The binder, a nanobody, covers a largely helical surface near the C-terminus of its target, a putative DUF2513 protein from Rhodobacterales. All structures and binding outcomes here come from a model, and none is measured.

Target: MAEMAMWGIDMRRDDELIRKYMFEMEDAPEWVVWFMPDEGDEEGEAKYYHLRLLADEGFLQETGPNGCNFRITNAGHDFIGMMRDEGLWKQMKIRASTVVPRYGLRLLFEVGNAIVRNRLAELGVPLD

Starting nanobody: EVQLVESGGGLVQAGGSLRLSCVASGITIRLLIMAWYRQPPGNERDWVATIVDRYTYYADSVKGRFTVSRDNAKNTLYLQMNSLEPEDTATYYCWDDKHQIWGQGTLVTVSS

A model of the two together, with the target as the first chain:
């Protein structure tokens, strides 16, 4: 348990890794992807860390008695759709950092929703 | 044309409450990402609170004491400030992220 505190200090969320790993999840032939990093594999440990963060926010679902089985949720697919639009993705990061200096994944997603809703409203599409 | 006008600031005793208002004109705030910032005397502007759709976010220093909300019918953003402390003394600014505009600010002074 003391090691958890040290690990929390050393591991950091990287938005571009979030994007990369979600694309890998969507492009995978399986709809449930097993992933567990080998001991000492720094890249694998970083990936697992990011998959867990995505699961914490409901963009992935981690299943199984010991975890490590991931699938994309509906919200996760919506988030991926935003991420694949390069212009929108850049806007989301810029706007999120401006309006909440240490933003999380949930804010990033909700900023994306707000941008899309504003664009639809300007085109006259009914909302609500 | 597009304007944000803050009001509701003033002098208040520590432990007291104030509600700030930010009235928007020339724009409709319903779908906007909006925020409150504050600038303490002689210091840089600090983020206070943000509203995105129905979700709200707060700086750690104000969480639990301040509440951001909006009234779409009045086109007004609010900041309810409770349990005020002297450290909350600042000029408070309303921000519209889409149009990149600030209001003129409203001064809040929290004494003793």
């Amino acid at each position: 348990m003391a090691e958890m505190a040290m690990w929390g200090i050393d591991m950091r969320r990287d938005d571009e890794l979030i994007r990369k790993y979600m694309f890998e999840m969507e492009d995978a032939p399986e709809w449930v992807v097993w992933f567990m990093p080998d001991e000492g594999d720094e890249e694998g440990e970083a990936k697992y860390y990011h998959l867990r963060l995505l699961a914490d926010e409901g963009f992935l679902q981690e299943t199984g008695p010991n975890g490590c089985n991931f699938r994309i949720t509906n919200a996760g697919h919506d988030f991926i759709g935003m991420m694949r639009d390069e212009g929108l993705w850049k806007q989301m990061k810029i706007r999120a950092s401006t309006v909440v200096p240490r933003y999380g994944l949930r804010l990033l997603f909700e900023v994306g929703n707000a941008i899309v809703r504003n664009r639809l409203a300007e085109l006259g599409v009914p909302l609500d | 044309e597009v304007q944000l006008v803050e009001s509701g600031g003033g002098l208040v005793q520590a432990g007291g409450s104030l509600r700030l208002s930010c009235v928007a004109s020339g724009i409709t705030i319903r779908l906007l990402i909006m925020a409150w910032y504050r600038q303490p005397p002689g210091n840089e502007r600090d983020w206070v609170a943000t509203i995105v759709d129905r979700y709200t976010y707060y700086a750690d220093s104000v969480k639990g004491r301040f509440t951001v909300s909006r009234d779409n019918a009045k086109n007004t953003l609010y900041l309810q400030m409770n349990s005020l402390e002297p450290e909350d003394t600042a000029t408070y600014y309303c921000w519209d992220d889409k149009h990149q505009i600030w209001g003129q600010g409203t001064l809040v002074t929290v004494s003793s």

Residues are numbered sequentially along each chain, not by an antibody scheme. The target presents a nonpolar patch of Val99, Val100, Leu107, Val111 and Ala114, bordered by the polar Arg95, Glu110, Arg117 and Asn118. Each candidate carries several swaps made on the best design so far, called the parent.

## Candidate 1

Predicted binding with Leu32→Arg + Ile33→Leu + Asp53→Glu worsens sharply. In the parent, Leu32 only grazes target Asn118, Ile33 rests on target Val99, Val111 and Ala114, and Asp53 forms a salt bridge with target Arg117. The model cannot place the variant confidently, so even the conservative swaps remain suspect.

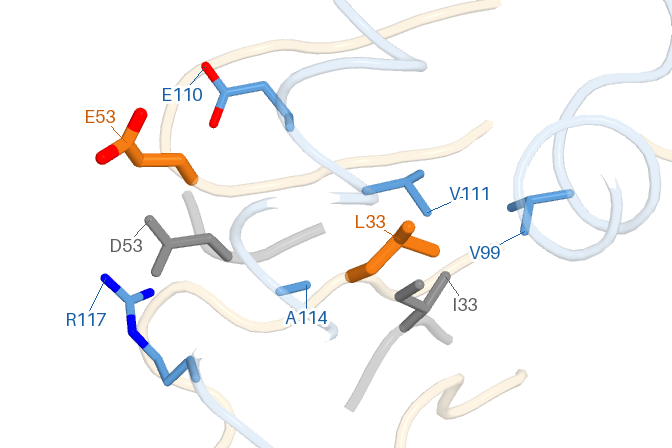
Ile33→Leu and Asp53→Glu near target Val99, Val111 and Arg117, with old side chains gray, new ones orange and target residues blue. These views use one predicted model apiece and draw its polar contacts as dashes; some don't hold up in repeat predictions, and the text doesn't count them.

## Candidate 2

Following Leu31→Tyr + Asp53→Asn, the target is predicted to be bound better than by the parent. In CDR1, Leu31 touches target Arg117 and makes a backbone hydrogen bond to Asn118, whereas the broader tyrosine lies across both and reaches Ala121 and Leu127. In CDR2, Asn53 gives up the Arg117 salt bridge but hydrogen-bonds to the side chain and backbone of target Glu110, as an amide donor can. Either swap may supply the gain, and both enter the new parent.

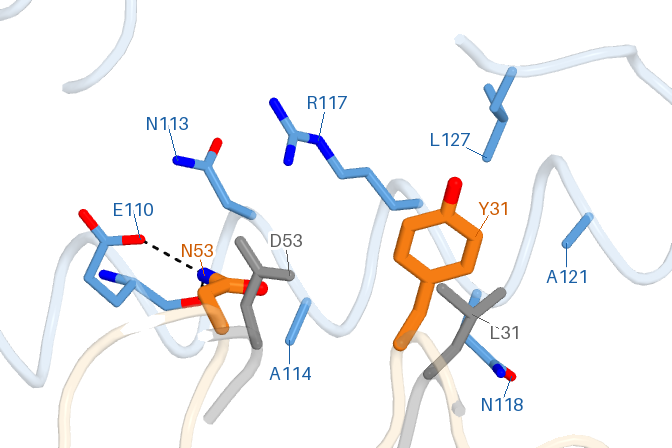
Leu31→Tyr and Asp53→Asn with target Glu110, Arg117, Asn118, Ala121 and Leu127.

## Candidate 3

The Tyr57→Arg + Asp97→Ile + Lys98→Asp variant is severely impaired in predicted binding and has no reliable pose. It removes a ring from target Val100 and Leu107, along with the CDR3 salt bridges from Asp97 to target Arg95 and from Lys98 to target Glu122. These losses cannot be weighed separately.

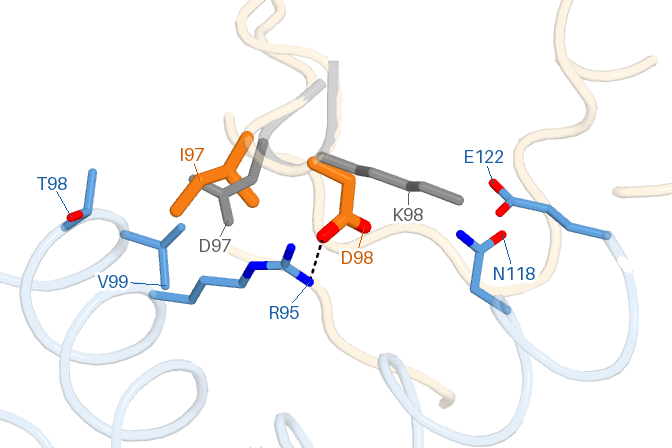
Asp97→Ile and Lys98→Asp with target Arg95, Val99, Asn118 and Glu122.

## Candidate 4

The Thr50→Asn + Tyr55→Trp variant is expected to bind far more weakly than the parent, with no settled placement. Thr50 both hydrogen-bonds to the backbone of target Val99 and nestles against Val99 and Val100. Asparagine lacks the methyl group that may suit this double role, while tryptophan enlarges the ring lying on target Arg106 and Glu110.

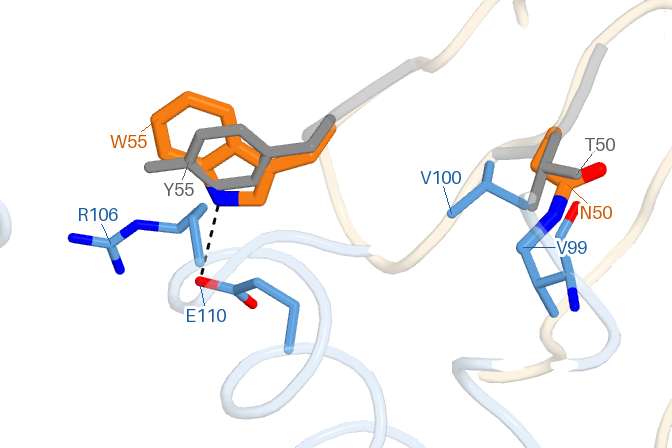
Thr50→Asn and Tyr55→Trp with target Val99, Val100, Arg106 and Glu110.

## Candidate 5

According to the model, Tyr31→Phe + Asp97→Ser likely diminishes binding. Phenylalanine covers the same target residues as tyrosine, but serine loses the salt bridge to target Arg95 and hardly reaches Val99. Binder Lys98 also stops packing against target Asn118. The missing acid is the likelier cause, although it is not tested alone.

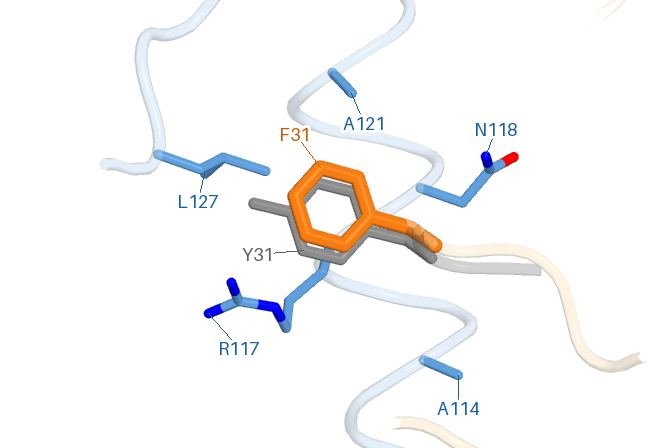
Tyr31→Phe with target Arg117, Asn118, Ala121 and Leu127.

## Candidate 6

Modelled binding with Thr50→Tyr + Tyr55→Phe + Tyr57→Trp falls steeply, and no convincing complex emerges. Two of these CDR2 swaps add bulk over target Val99, Val100 and Leu107. Crowding is plausible, especially where a ring replaces the compact threonine beside the target's backbone.

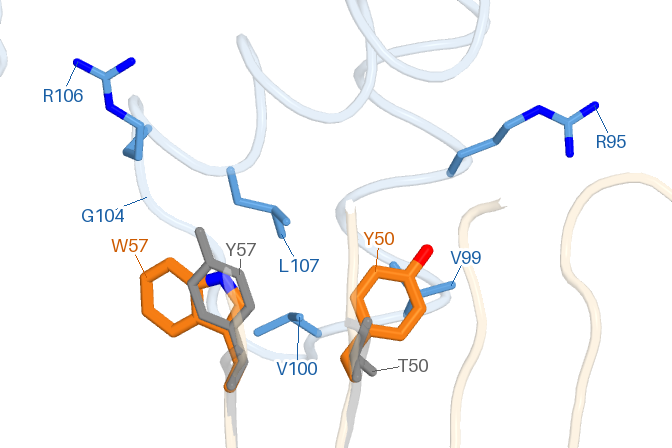
Thr50→Tyr and Tyr57→Trp, laid onto the earlier design's pose, with target Val99, Val100 and Leu107.

## Candidate 7

After Ile33→Tyr + Tyr55→Trp + Asp97→Glu, the target is predicted to be held much less well than by the parent. Glutamate keeps the charge facing target Arg95, but tyrosine brings a long, polar-tipped ring to the nonpolar site of Ile33. With the pose uncertain and Trp55 also present, a poor fit there is only an inference.

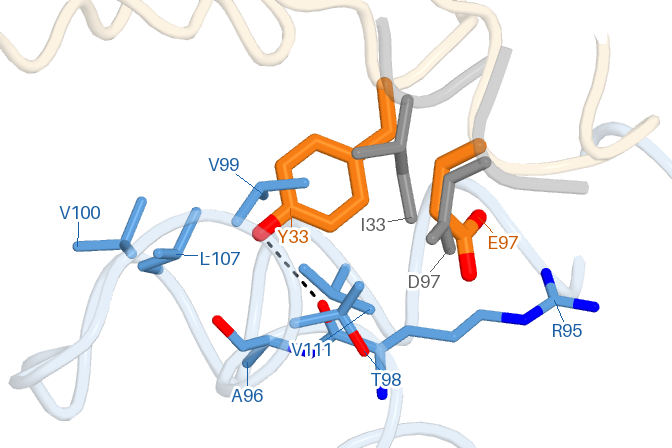
Ile33→Tyr and Asp97→Glu with target Arg95, Val99 and Val111.

## Candidate 8

The Ile33→Arg + Tyr55→Phe variant is greatly impaired in the prediction and finds no dependable pose. Phe55 merely drops a hydroxyl, whereas Arg33 would put a charge against target Val99 and Val111. Burying that charge seems the more costly change.

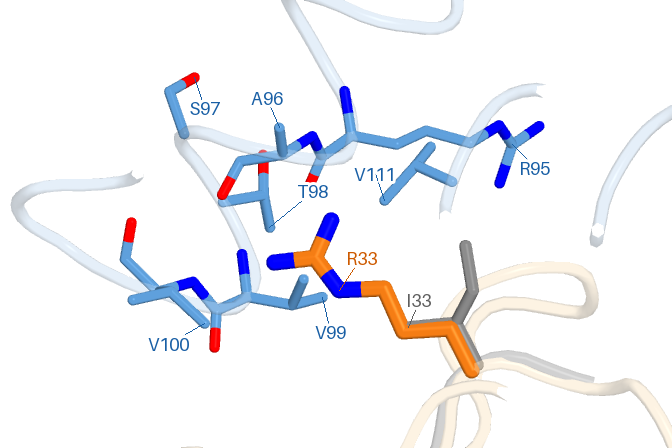
Ile33→Arg, laid onto the earlier design's pose, with target Arg95, Val99 and Val111.

## Candidate 9

The Ile33→Trp + Val52→Trp variant should, by the model, bind far more weakly than the parent, and its placement is unresolved. Ile33 and Val52 both touch target Val111, with Val52 also meeting Leu107 and Glu110. Two indole rings probably overfill this space, however hydrophobic they are.

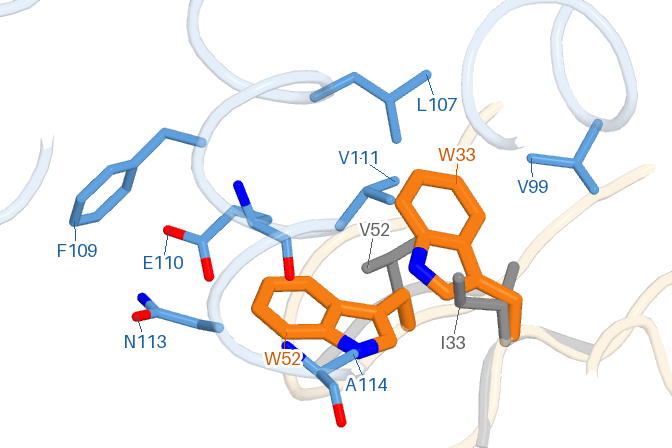
Ile33→Trp and Val52→Trp, laid onto the earlier design's pose, with target Val99, Leu107, Glu110 and Val111.

## Candidate 10

In the model, Tyr57→Ile + Lys98→Leu likely has little effect on binding. Ile57 only brushes target Val100 and leaves Leu107, which binder Tyr55 now touches. Leu98 trades a hydrogen bond to target Asn118 and the Glu122 salt bridge for packing against Arg95 and Asn118. Neither original side chain appears indispensable, but the parent is retained.

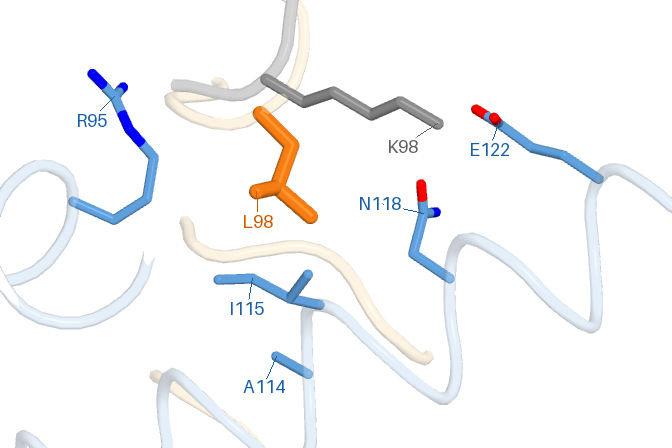
Lys98→Leu with target Arg95, Asn118 and Glu122.

## Candidate 11

Computed binding with Tyr31→Ile + Asn53→His + Asp97→Met worsens greatly, leaving no trustworthy pose. The swaps disturb the ring over target Arg117 and Asn118, the amide at Glu110 and the acid at Arg95. Methionine cannot form a salt bridge, which echoes candidate 5, though the other swaps may contribute.

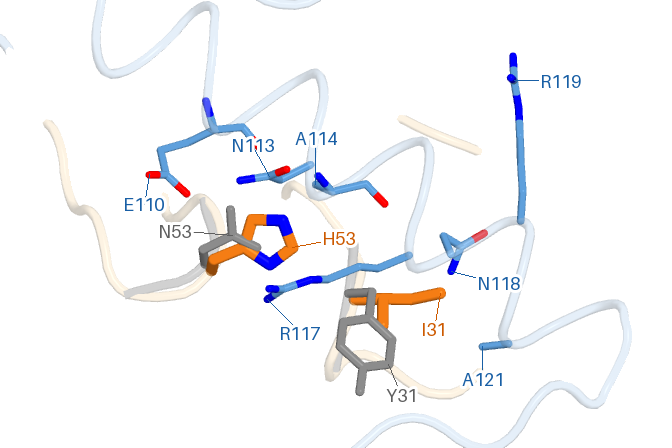
Tyr31→Ile and Asn53→His, laid onto the earlier design's pose, with target Glu110, Arg117 and Asn118.

## Candidate 12

With Thr50→Trp + Val52→Met, the target is expected to be bound far worse than by the parent. Both swaps replace short, branched side chains that sit against the target's nonpolar patch, and Trp50 lacks the hydroxyl that can bond to the Val99 backbone. The model offers no firm pose, but limited room is again a reasonable explanation.

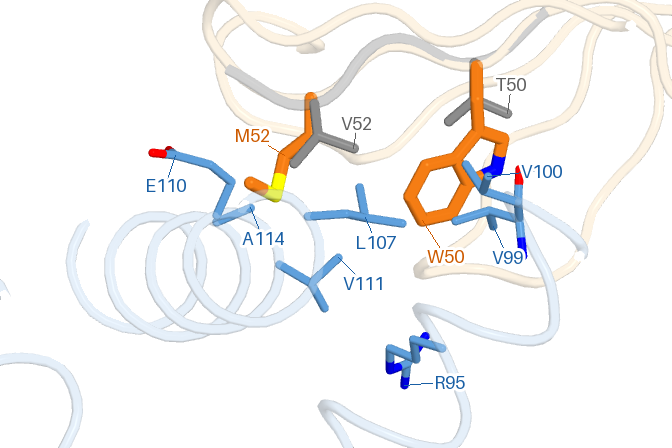
Thr50→Trp and Val52→Met, laid onto the earlier design's pose, with target Val99, Val100, Leu107 and Val111.

## Candidate 13

For the Leu32→Gln + Tyr57→Leu variant, predicted binding is badly impaired and the pose is uncertain. Leu32 has scant contact with target Asn118, and candidate 10 tolerates losing the Tyr57 ring from target Val100 and Leu107. The contacts do not explain so large a drop.

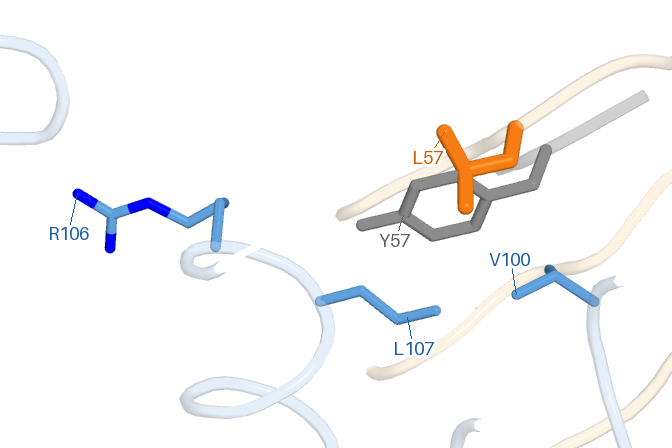
Tyr57→Leu with target Val100, Arg106 and Leu107.

## Candidate 14

The Thr50→Asn + Val52→Phe + Tyr55→Arg variant is predicted to show much weaker binding than the parent, without a credible pose. It repeats the loss of Thr50 and the enlargement of Val52. Arg55 might pair with target Glu110, but it would also bring positive charge near target Arg106.

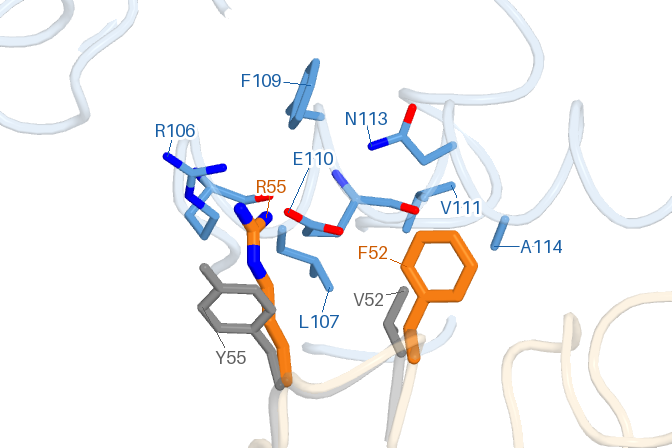
Val52→Phe and Tyr55→Arg, laid onto the earlier design's pose, with target Arg106, Leu107, Glu110 and Val111.

## Candidate 15

The model suggests that Leu32→Ile + Thr50→Tyr + Tyr57→Trp greatly diminishes binding, and it settles on no pose. The two enlarged side chains of candidate 6 return over target Val99, Val100 and Leu107, this time with Tyr55 intact. The repetition points to that pair without separating its members.

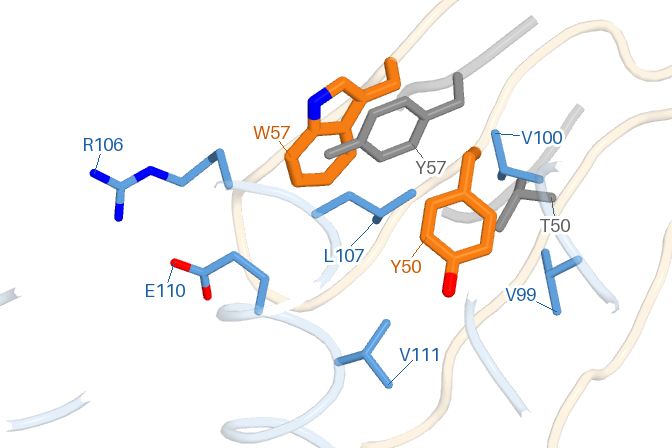
Thr50→Tyr and Tyr57→Trp with target Val99, Val100 and Leu107.

## Candidate 16

Predicted binding with Arg54→Asn + Tyr57→Glu + Lys98→Asp improves. Asp98 leaves target Asn118 and Glu122 to join binder Asp97 in pairing with target Arg95. Glu57 keeps contact with target Val100 while binder Tyr55 takes over Leu107, and framework Tyr37 loses its hydrogen bond to the backbone of target Thr98. Position 54 makes no lasting contact before or after.

Every swap makes the binder more negative, which may suit this arginine-rich surface. Asp98 also appears in candidate 3, but there Asp97 is missing and position 57 is positive. All three swaps pass into the new parent.

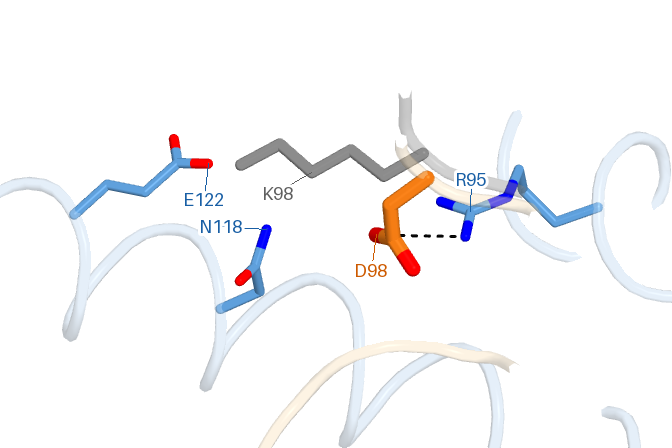
Lys98→Asp with target Arg95, Asn118 and Glu122.

## Candidate 17

Following Tyr31→Asp + Asn53→Ile + Asp97→Glu, the target is predicted to be bound about as well as by the parent. Asp31 exchanges broad ring packing for a salt bridge to target Arg117. Ile53 gives up the Glu110 hydrogen bonds to lie against target Asn113, Ala114 and Arg117, and Glu97 preserves the bridge to Arg95. Gains and losses apparently balance, and the parent stays.

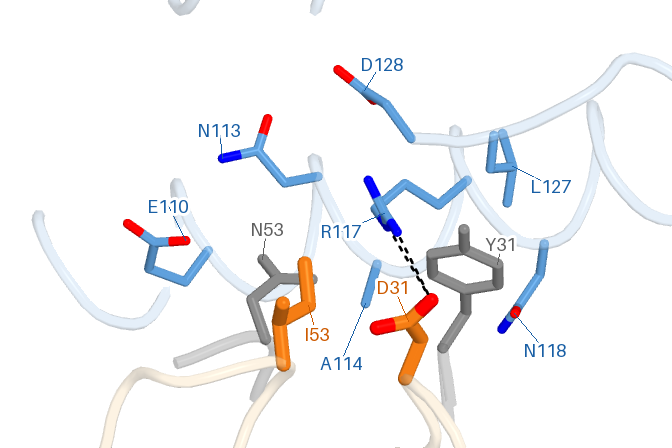
Tyr31→Asp and Asn53→Ile with target Glu110, Asn113, Ala114 and Arg117.

## Candidate 18

The Leu32→Phe + Val52→Pro variant is strongly impaired in modelled binding. Pro52 keeps valine's contacts, and Phe32 packs against target Asn118. However, binder Tyr31 loses its packing on target Arg117 and Asn118, and binder Arg30 comes close to the like-charged Arg117. The new ring may displace CDR1, or proline may strain the CDR2 backbone.

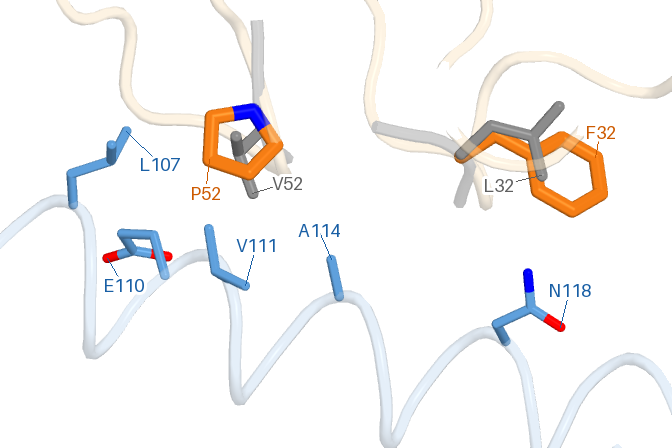
Leu32→Phe and Val52→Pro with target Leu107, Glu110, Val111 and Asn118.

## Candidate 19

The Leu32→His + Tyr55→Leu variant is expected to show stronger binding than the parent. Histidine turns a glancing contact with target Asn118 into a hydrogen bond, while Leu55 keeps tyrosine's contacts with target Arg106, Leu107 and Glu110. Binder Asp97 also gains packing against target Arg95. The new bond is a plausible source of the gain, though neither swap is isolated, and both are kept.

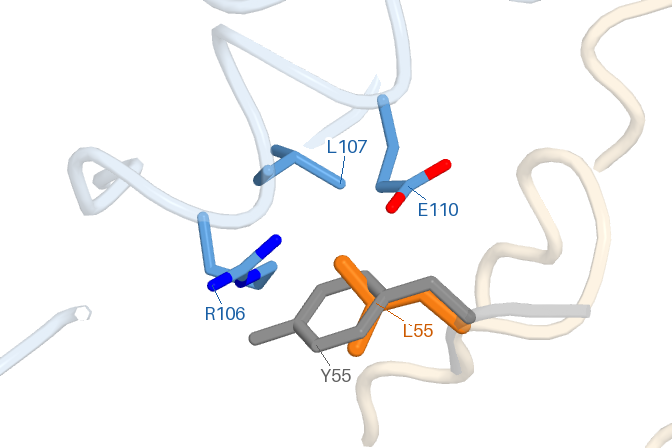
Tyr55→Leu with target Arg106, Leu107 and Glu110.

## What the target asks of a binder

Candidate 19 is the best design overall, combining its swaps with those of candidates 2 and 16. It is predicted to bind far better than the starting nanobody, through a confidently modelled interface.

Final nanobody: EVQLVESGGGLVQAGGSLRLSCVASGITIRYHIMAWYRQPPGNERDWVATIVNNLTEYADSVKGRFTVSRDNAKNTLYLQMNSLEPEDTATYYCWDDDHQIWGQGTLVTVSS

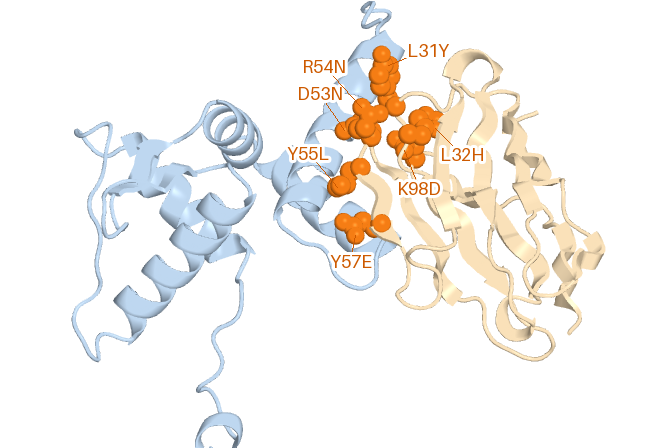
The whole final complex, with the target pale blue, the binder pale orange and side chains that differ from the start as orange spheres.

The predictions favor keeping the compact, branched binder residues Ile33, Thr50 and Val52 on the target's nonpolar patch, with Thr50 and the untested framework Trp47 hydrogen-bonding to the backbone of target Val99. Every candidate that alters position 33, 50 or 52 fares far worse, although always with other swaps present.

Around this core, the model favors an acid at binder position 97, preferably with another at 98, facing target Arg95. It also favors Tyr31 across the target's Arg117 helix, His32 bonding to Asn118 and Asn53 bonding to Glu110, though Asp31 and Ile53 serve about equally in one combination. Positions 55 and 57 need no ring, since leucine and glutamate fit there. The changes to avoid are added bulk or buried charge in the core, loss of the acid at 97 and, more tentatively, tryptophan or arginine at 55 or 57.